# A minibinder on the helical face of a ubiquinol-cytochrome C chaperone

The starting design is a 69-residue minibinder that lays its helices 2 and 6 against the ubiquinol-cytochrome C chaperone from Rhodospirillales.

Target sequence: MIWKRFFASQQRDPAAWSLYEAIVAQARTPGLYRDLGIPDSLDGRFEAIVLHLVLVLRRLKRDFPEGLDLAEALQEAFFADMDRSLREMGAGDLGVGKRVKRMAEGFMGRLGSYEAALDRFPVDGEENLRAVLRRNVFGTLPDGQGDLAGLAAYALAQAAALDAQDGTELRQGRPTFVAASVVAENG

Starting binder sequence: MISLEFFKKSPKIVKFLIERFGIKSEDLEKIIELLETLDLEELKKKKDVFGKFSESQIRALYAIVKSAR

The predicted pose of the binder on its target:
Amino acid sequence: MIWKRFFASQQRDPAAWSLYEAIVAQARTPGLYRDLGIPDSLDGRFEAIVLHLVLVLRRLKRDFPEGLDLAEALQEAFFADMDRSLREMGAGDLGVGKRVKRMAEGFMGRLGSYEAALDRFPVDGEENLRAVLRRNVFGTLPDGQGDLAGLAAYALAQAAALDAQDGTELRQGRPTFVAASVVAENG
Amino acid sequence: MISLEFFKKSPKIVKFLIERFGIKSEDLEKIIELLETLDLEELKKKKDVFGKFSESQIRALYAIVKSAR
Repeated sequence: MIWKRFFASQQRDPAAWSLYEAIVAQARTPGLYRDLGIPDSLDGRFEAIVLHLVLVLRRLKRDFPEGLDLAEALQEAFFADMDRSLREMGAGDLGVGKRVKRMAEGFMGRLGSYEAALDRFPVDGEENLRAVLRRNVFGTLPDGQGDLAGLAAYALAQAAALDAQDGTELRQGRPTFVAASVVAENG
Repeated sequence: MISLEFFKKSPKIVKFLIERFGIKSEDLEKIIELLETLDLEELKKKKDVFGKFSESQIRALYAIVKSAR
């Protein structure tokens, strides 16, 4: 299977793995869960990683051609980590392959939806971004739970920080992220 | 107040505010000064300046300016 080869290659691009580790570290920030209301569950943690990953991928793809190569390597690092996590949870070989394929399809859908919502923001406002976040991050919560306005604000602020960051620093695996506390209403 | 220093330190952020939030250049200094000096609750109440922005947009602007310092 071609994606199993991608997962076995995780040692090939240190900058991509440094970026991925920084994404995971930021996605584990307690304020995202405590203050913004992302569910502190396996699904919520996955959605937090995907949100940050999409933001970084979007920023990288704007830098030709070096950003495109690193964006591909970063996606490979993400899928390699997900394959490892599924195997550690005891999925069989046939089960892992099917779950990885389903996850990849779900990720590509999220990538498209988040990018479109962010690109359209100057024209449409954040309505589409809030809809994508509600569906993906808060979909398992009762209506009105979670700070959807704050999470949308967080995504917009992260897009600004990444846009302003020097592309060389980013490509060396040192992203600049906004702290979740700056969008939280309780400080 | 360090609004002019903000402009000098963060020209890409200023460009982002104009292009992505539609903030007119003549309003930038006042808007950034308020974002630097008021808390979120006070900003939400200042409808004469921030009434055209949604809650998400006000919180994003606040976070962008505070993080760019």

All structures and effects on binding described here are computed predictions, not laboratory measurements.

Binder helix 6 follows an alanine-rich target helix, with A60 against the target's A153 and L156, and I64 against its A157 and A160. Binder helix 2 covers the target's A160, A164 and F121. Nearby, the binder's S54 and Q57 hydrogen-bond to target E126, while its R59 forms salt bridges with target D147 and E185. Each variant is compared with the working design, the best so far.

## The two contact helices

With I13V+R20Q+Y62K+A63V, predicted affinity falls sharply. The variant has no reliable placement on the target. Binder A63 previously lay against target V182, where a branched valine might be crowded, but any of the mutations could contribute.

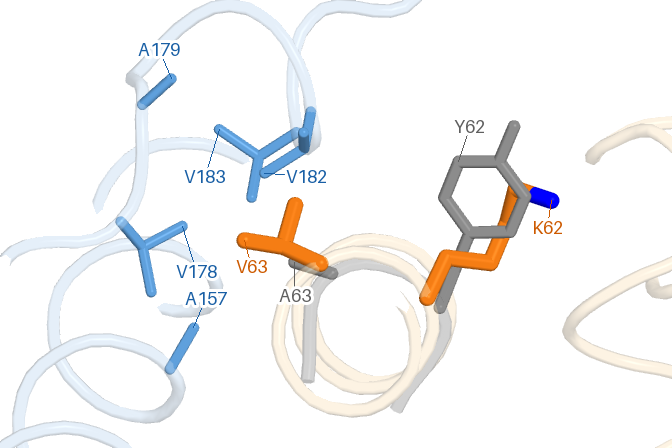
A63V and Y62K overlaid on the earlier pose near target V178 and V182, with old side chains gray, new ones orange and target residues blue. Only one of the repeated predictions is pictured each time, with dashes for its possible hydrogen bonds; only those that persist from model to model count as bonds in the text.

S67H ranks higher and becomes the working design. Serine touched target V178; histidine keeps that contact and also reaches target A161. The larger ring probably covers more of this nonpolar patch.

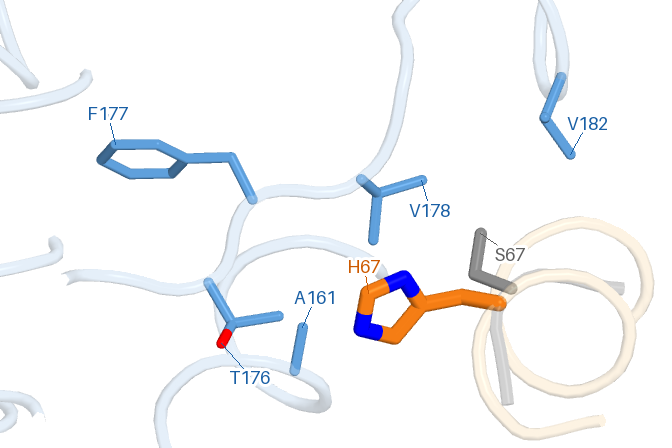
S67H beside target A161, T176 and V178.

F16I+R20K+Y62K is a much poorer predicted binder. Isoleucine gives up phenylalanine's contacts with target A159 and D163, keeping A160 and adding A164. K20 loses arginine's contact with target P122 and its hydrogen bond to the target's L118 backbone. K62 makes no lasting contact, and binder K44 loses its salt bridge to target E185. These losses may add up.

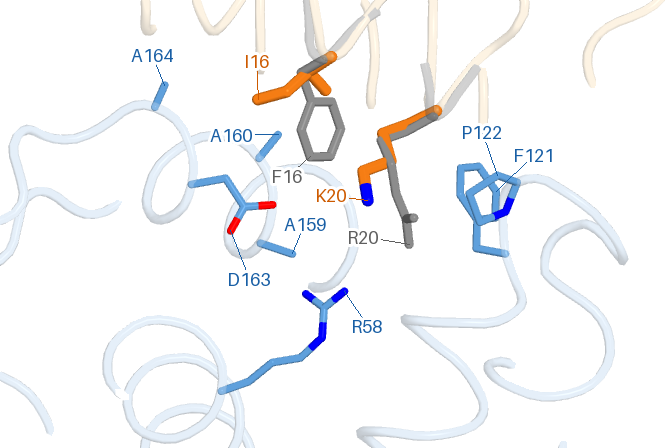
R20K and F16I near target R58, P122, A160 and D163.

## Along helix 6

Predicted binding is far weaker for K44E+E55L+A60S+H67V. No dependable pose emerges. K44E turns an attraction to target E185 into a likely repulsion, A60S puts a hydroxyl in a nonpolar site, and H67V removes the recently added ring. Their separate effects are unknown.

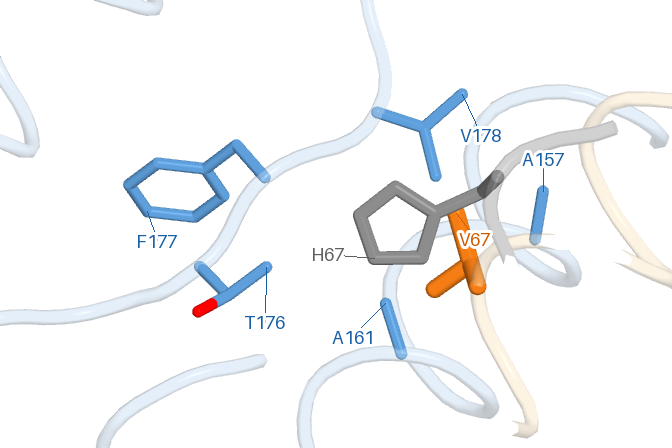
H67V near target A161 and V178.

S56V alone has a strongly negative predicted effect. Valine adds contacts with target A152 and A153 but cannot make serine's hydrogen bonds to target R130 and the A149 backbone. The binder shifts, losing its R20 hydrogen bond and the contacts of its E55 and A63. Here the extra nonpolar contact apparently fails to compensate.

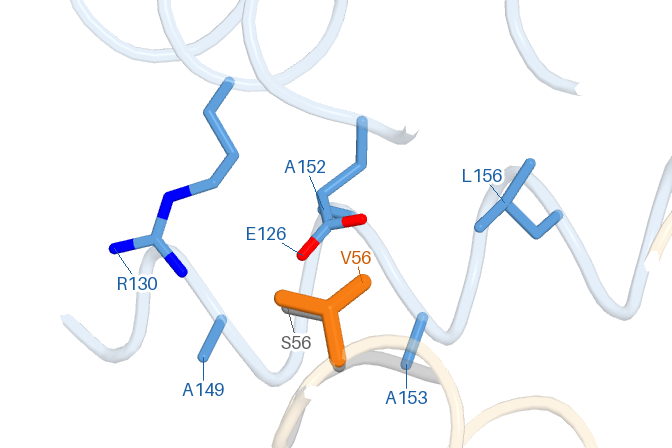
S56V among target E126, R130, A149 and A153.

F21I+A60E+K66R ranks far lower. Its position on the target is uncertain. A60E would force a charge against target A153 and L156, a plausible cause, although F21I also removes the ring that met target F121. Binder K66 had no persistent contact to lose.

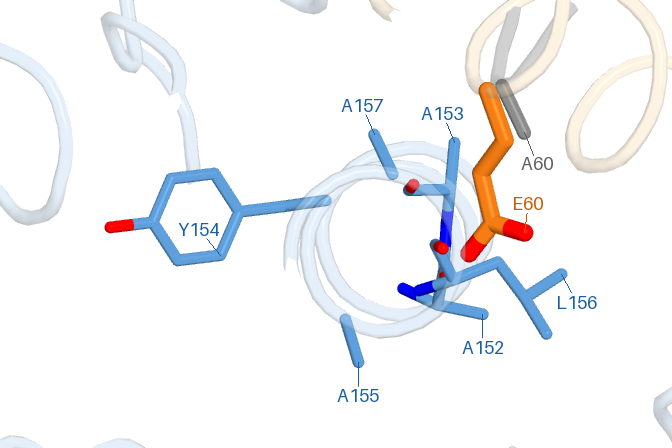
A60E overlaid on the earlier pose near target A153 and L156.

Predicted affinity rises with F16I+S56V+K66V, which becomes the working design. V56 makes the same contacts as it did alone, I16 rests on target A160, and V66 grazes target V182. Binder R20 exchanges its backbone hydrogen bond for a salt bridge with target D163. F16I and S56V each appeared in poorer variants, so their value seems to depend on context. Perhaps the smaller residue 16 lets the binder settle differently around V56.

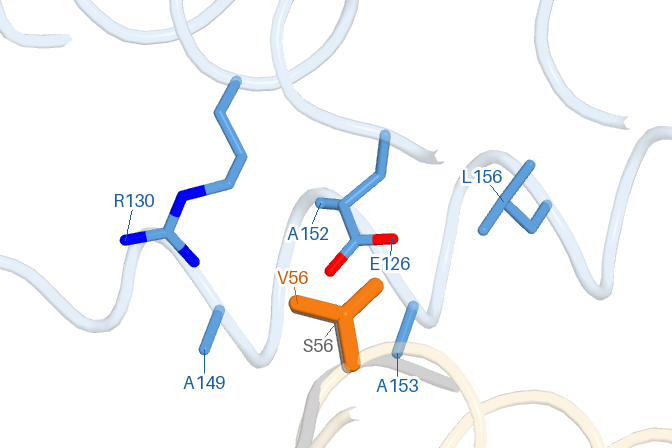
S56V, within the triple variant, beside target A149, A152 and A153.

## The charged rim and the alanine-rich center

R20K leaves predicted binding about the same, and arginine stays. Lysine still touches target P122 but loses the target's F121 and the D163 salt bridge. That bridge thus appears dispensable, perhaps because the position also lies near the target's positive R58 and R62.

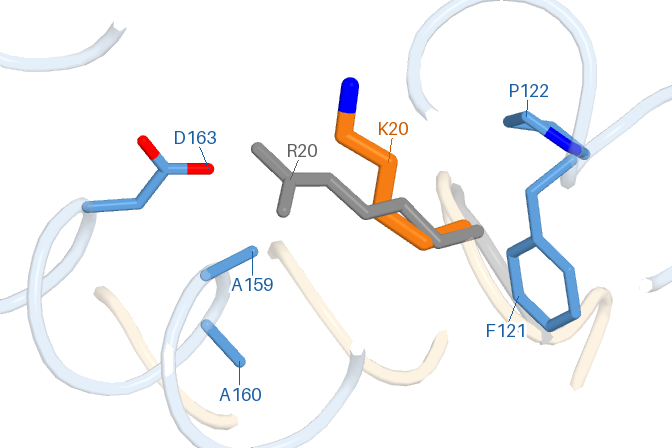
R20K near target F121, P122 and D163.

For K12E+E19A+A60L, predicted affinity drops steeply. The complex cannot be modelled with confidence. Binder K12 touched target A164, and binder E19 only brushed target P122. Leucine at 60 is the likelier problem: though nonpolar, it may be too large for alanine's site.

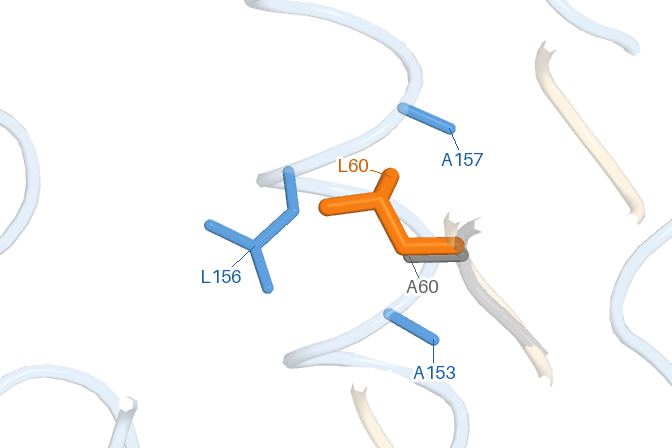
A60L overlaid on the earlier pose near target A153, L156 and A157.

K12R+E41D+R59Q is a far poorer predicted binder. It finds no well-defined pose. The first two mutations preserve charge, whereas R59Q removes the group that bridged target D147 and E185 and hydrogen-bonded to the target's V183 backbone. That makes R59Q the leading suspect, though it is not tested alone.

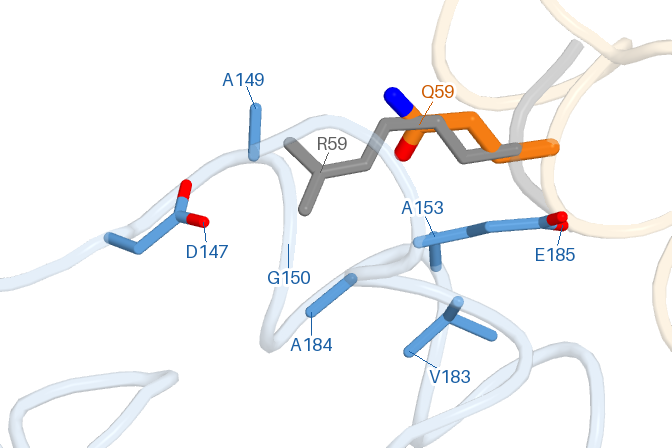
R59Q near target D147, V183 and E185.

## The edges of the interface

R20K+V56T+Y62K+H67N ranks about level and is not carried forward. Threonine keeps most of valine's contacts and restores a hydrogen bond to target R130, while N67 still meets target V178. K20 again lacks the D163 bridge, K62 loses tyrosine's contact with target V182, and binder K44 parts from target E185. Gains and losses may cancel.

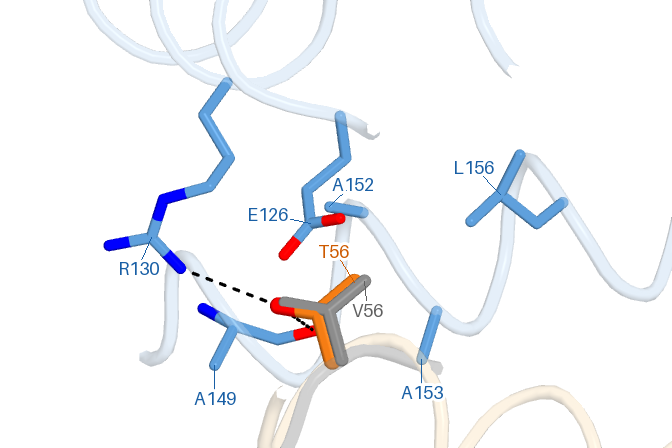
V56T beside target E126, R130 and A153.

The predicted effect of K12E+I13M+Y62M is roughly neutral, so the working design stands. E12 still touches target A164, and M13 reaches target A160 as well as A164. M62 leaves target V182, and the binder's K44 bridge is lost. Tolerance of K12E here strengthens the case against A60L in the earlier variant containing both.

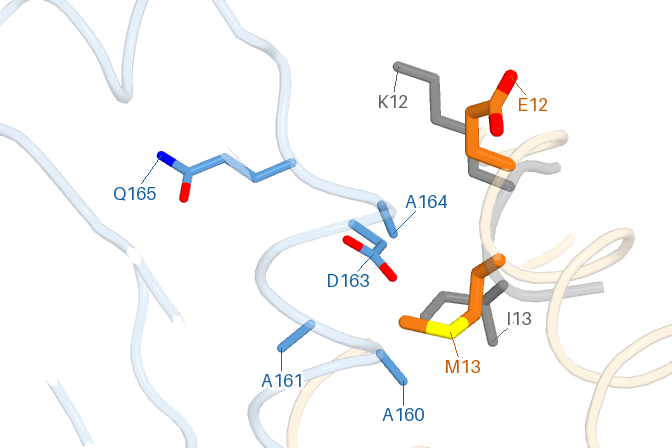
I13M and K12E near target A160 and A164.

Predicted binding is stronger with S3A+F7I+E55D+Y62K, the new working design. Binder positions 3 and 7 make no sustained target contact before or after. D55, like glutamate, sits near the target's negative E185, and K62 only skims target V182, which tyrosine lay against. The contacts do not explain the gain.

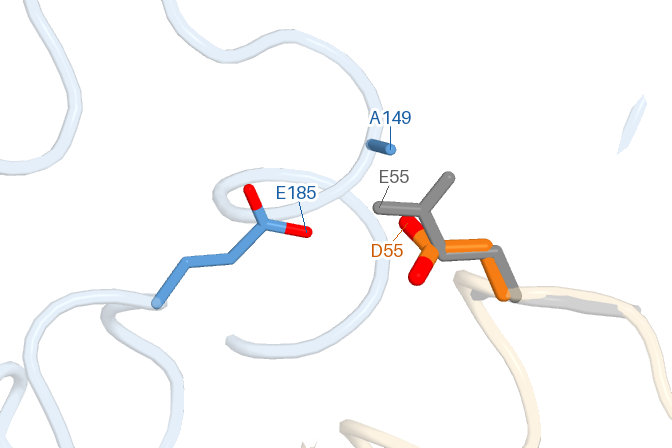
E55D near target A149 and E185.

## Nonpolar contacts and their borders

A60Q lowers predicted affinity sharply. No trustworthy pose remains, and this time a single mutation is responsible. Alanine's methyl group fitted against target A153 and L156, where a long polar side chain probably finds no room. The poor variants containing serine, glutamate or leucine here agree with that reading.

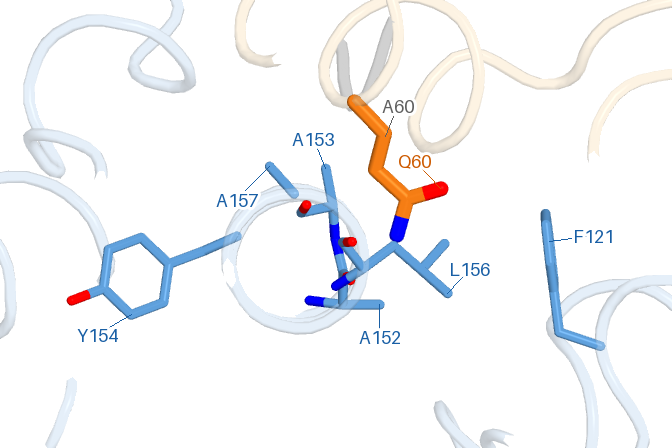
A60Q overlaid on the earlier pose near target A153, L156 and A157.

With R20H, the ranking is essentially unchanged, and arginine is retained. Histidine keeps the contacts with target F121 and P122, shedding both the D163 bridge and the like-charge proximity to target R58 and R62. Attraction and repulsion may have been roughly balanced.

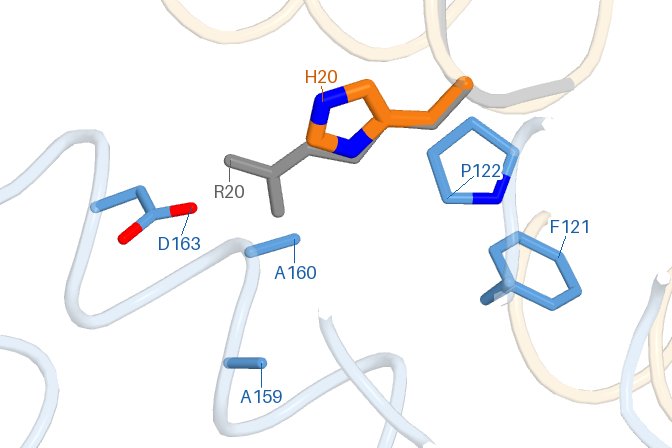
R20H near target F121, P122 and D163.

I13K+K62Q+I64T ranks much lower. The prediction cannot place it reliably. Binder position 62 had little contact, but the two isoleucines covered target A164, A157 and A160. Charged or polar replacements probably suit those methyl groups poorly, although neither mutation is isolated.

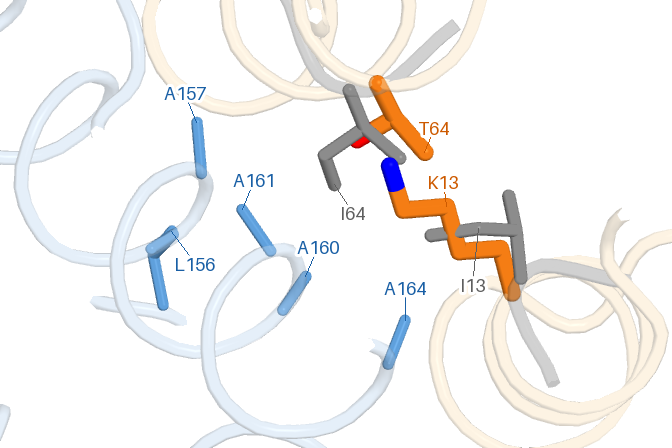
I64T and I13K overlaid on the earlier pose near target A157, A160 and A164.

V66E makes little difference to predicted binding and is not kept. Glutamate has only a glancing contact with target V182, where valine sat more closely, and binder R20 gains a contact with target D163. Position 66 seems peripheral enough to accept a charge.

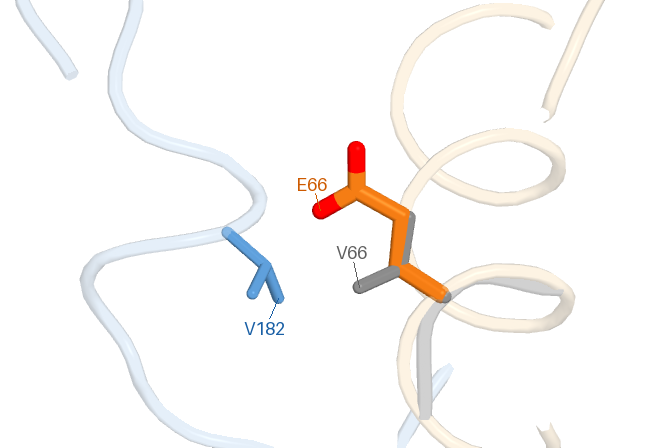
V66E beside target V182.

## The interface as a whole

The best design carries S3A+F7I+F16I+E55D+S56V+Y62K+K66V+S67H. It ranks far higher than the starting design, and its interface is predicted with confidence.

Final binder sequence: MIALEFIKKSPKIVKILIERFGIKSEDLEKIIELLETLDLEELKKKKDVFGKFSDVQIRALKAIVVHAR

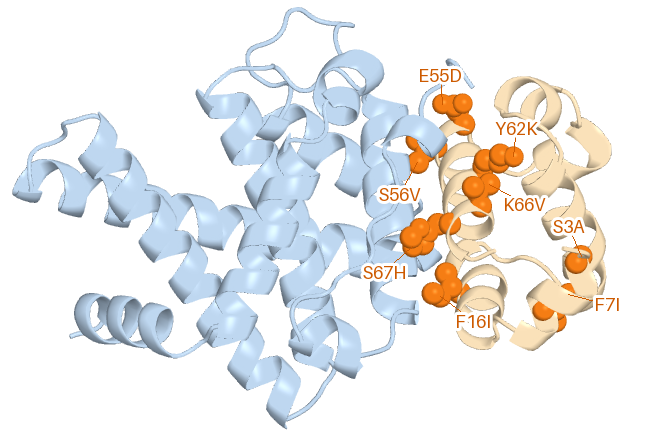
The whole final complex, with the target pale blue, the binder pale orange and side chains that differ from the start as orange spheres.

The predictions favor a close nonpolar fit along the target's alanine-rich helix. The clearest preference is alanine at binder position 60, facing target A153 and L156. Combined variants also suggest keeping nonpolar side chains at binder positions 13 and 64, alanine at 63 and phenylalanine at 21. At 67, histidine is preferred to serine beside target V178.

Around this center, the favored design keeps R59 between the target's D147 and E185, with S54 and Q57 hydrogen-bonding to target E126. Valine at binder position 56 is favored only in company, having arrived with I16 and V66, and threonine may also serve. Binder positions 12, 20, 62 and 66 accept some variety.

Above all, the predictions argue against enlarging binder residue 60. More tentatively, they disfavor making the central isoleucines polar or removing the positive charge at 59.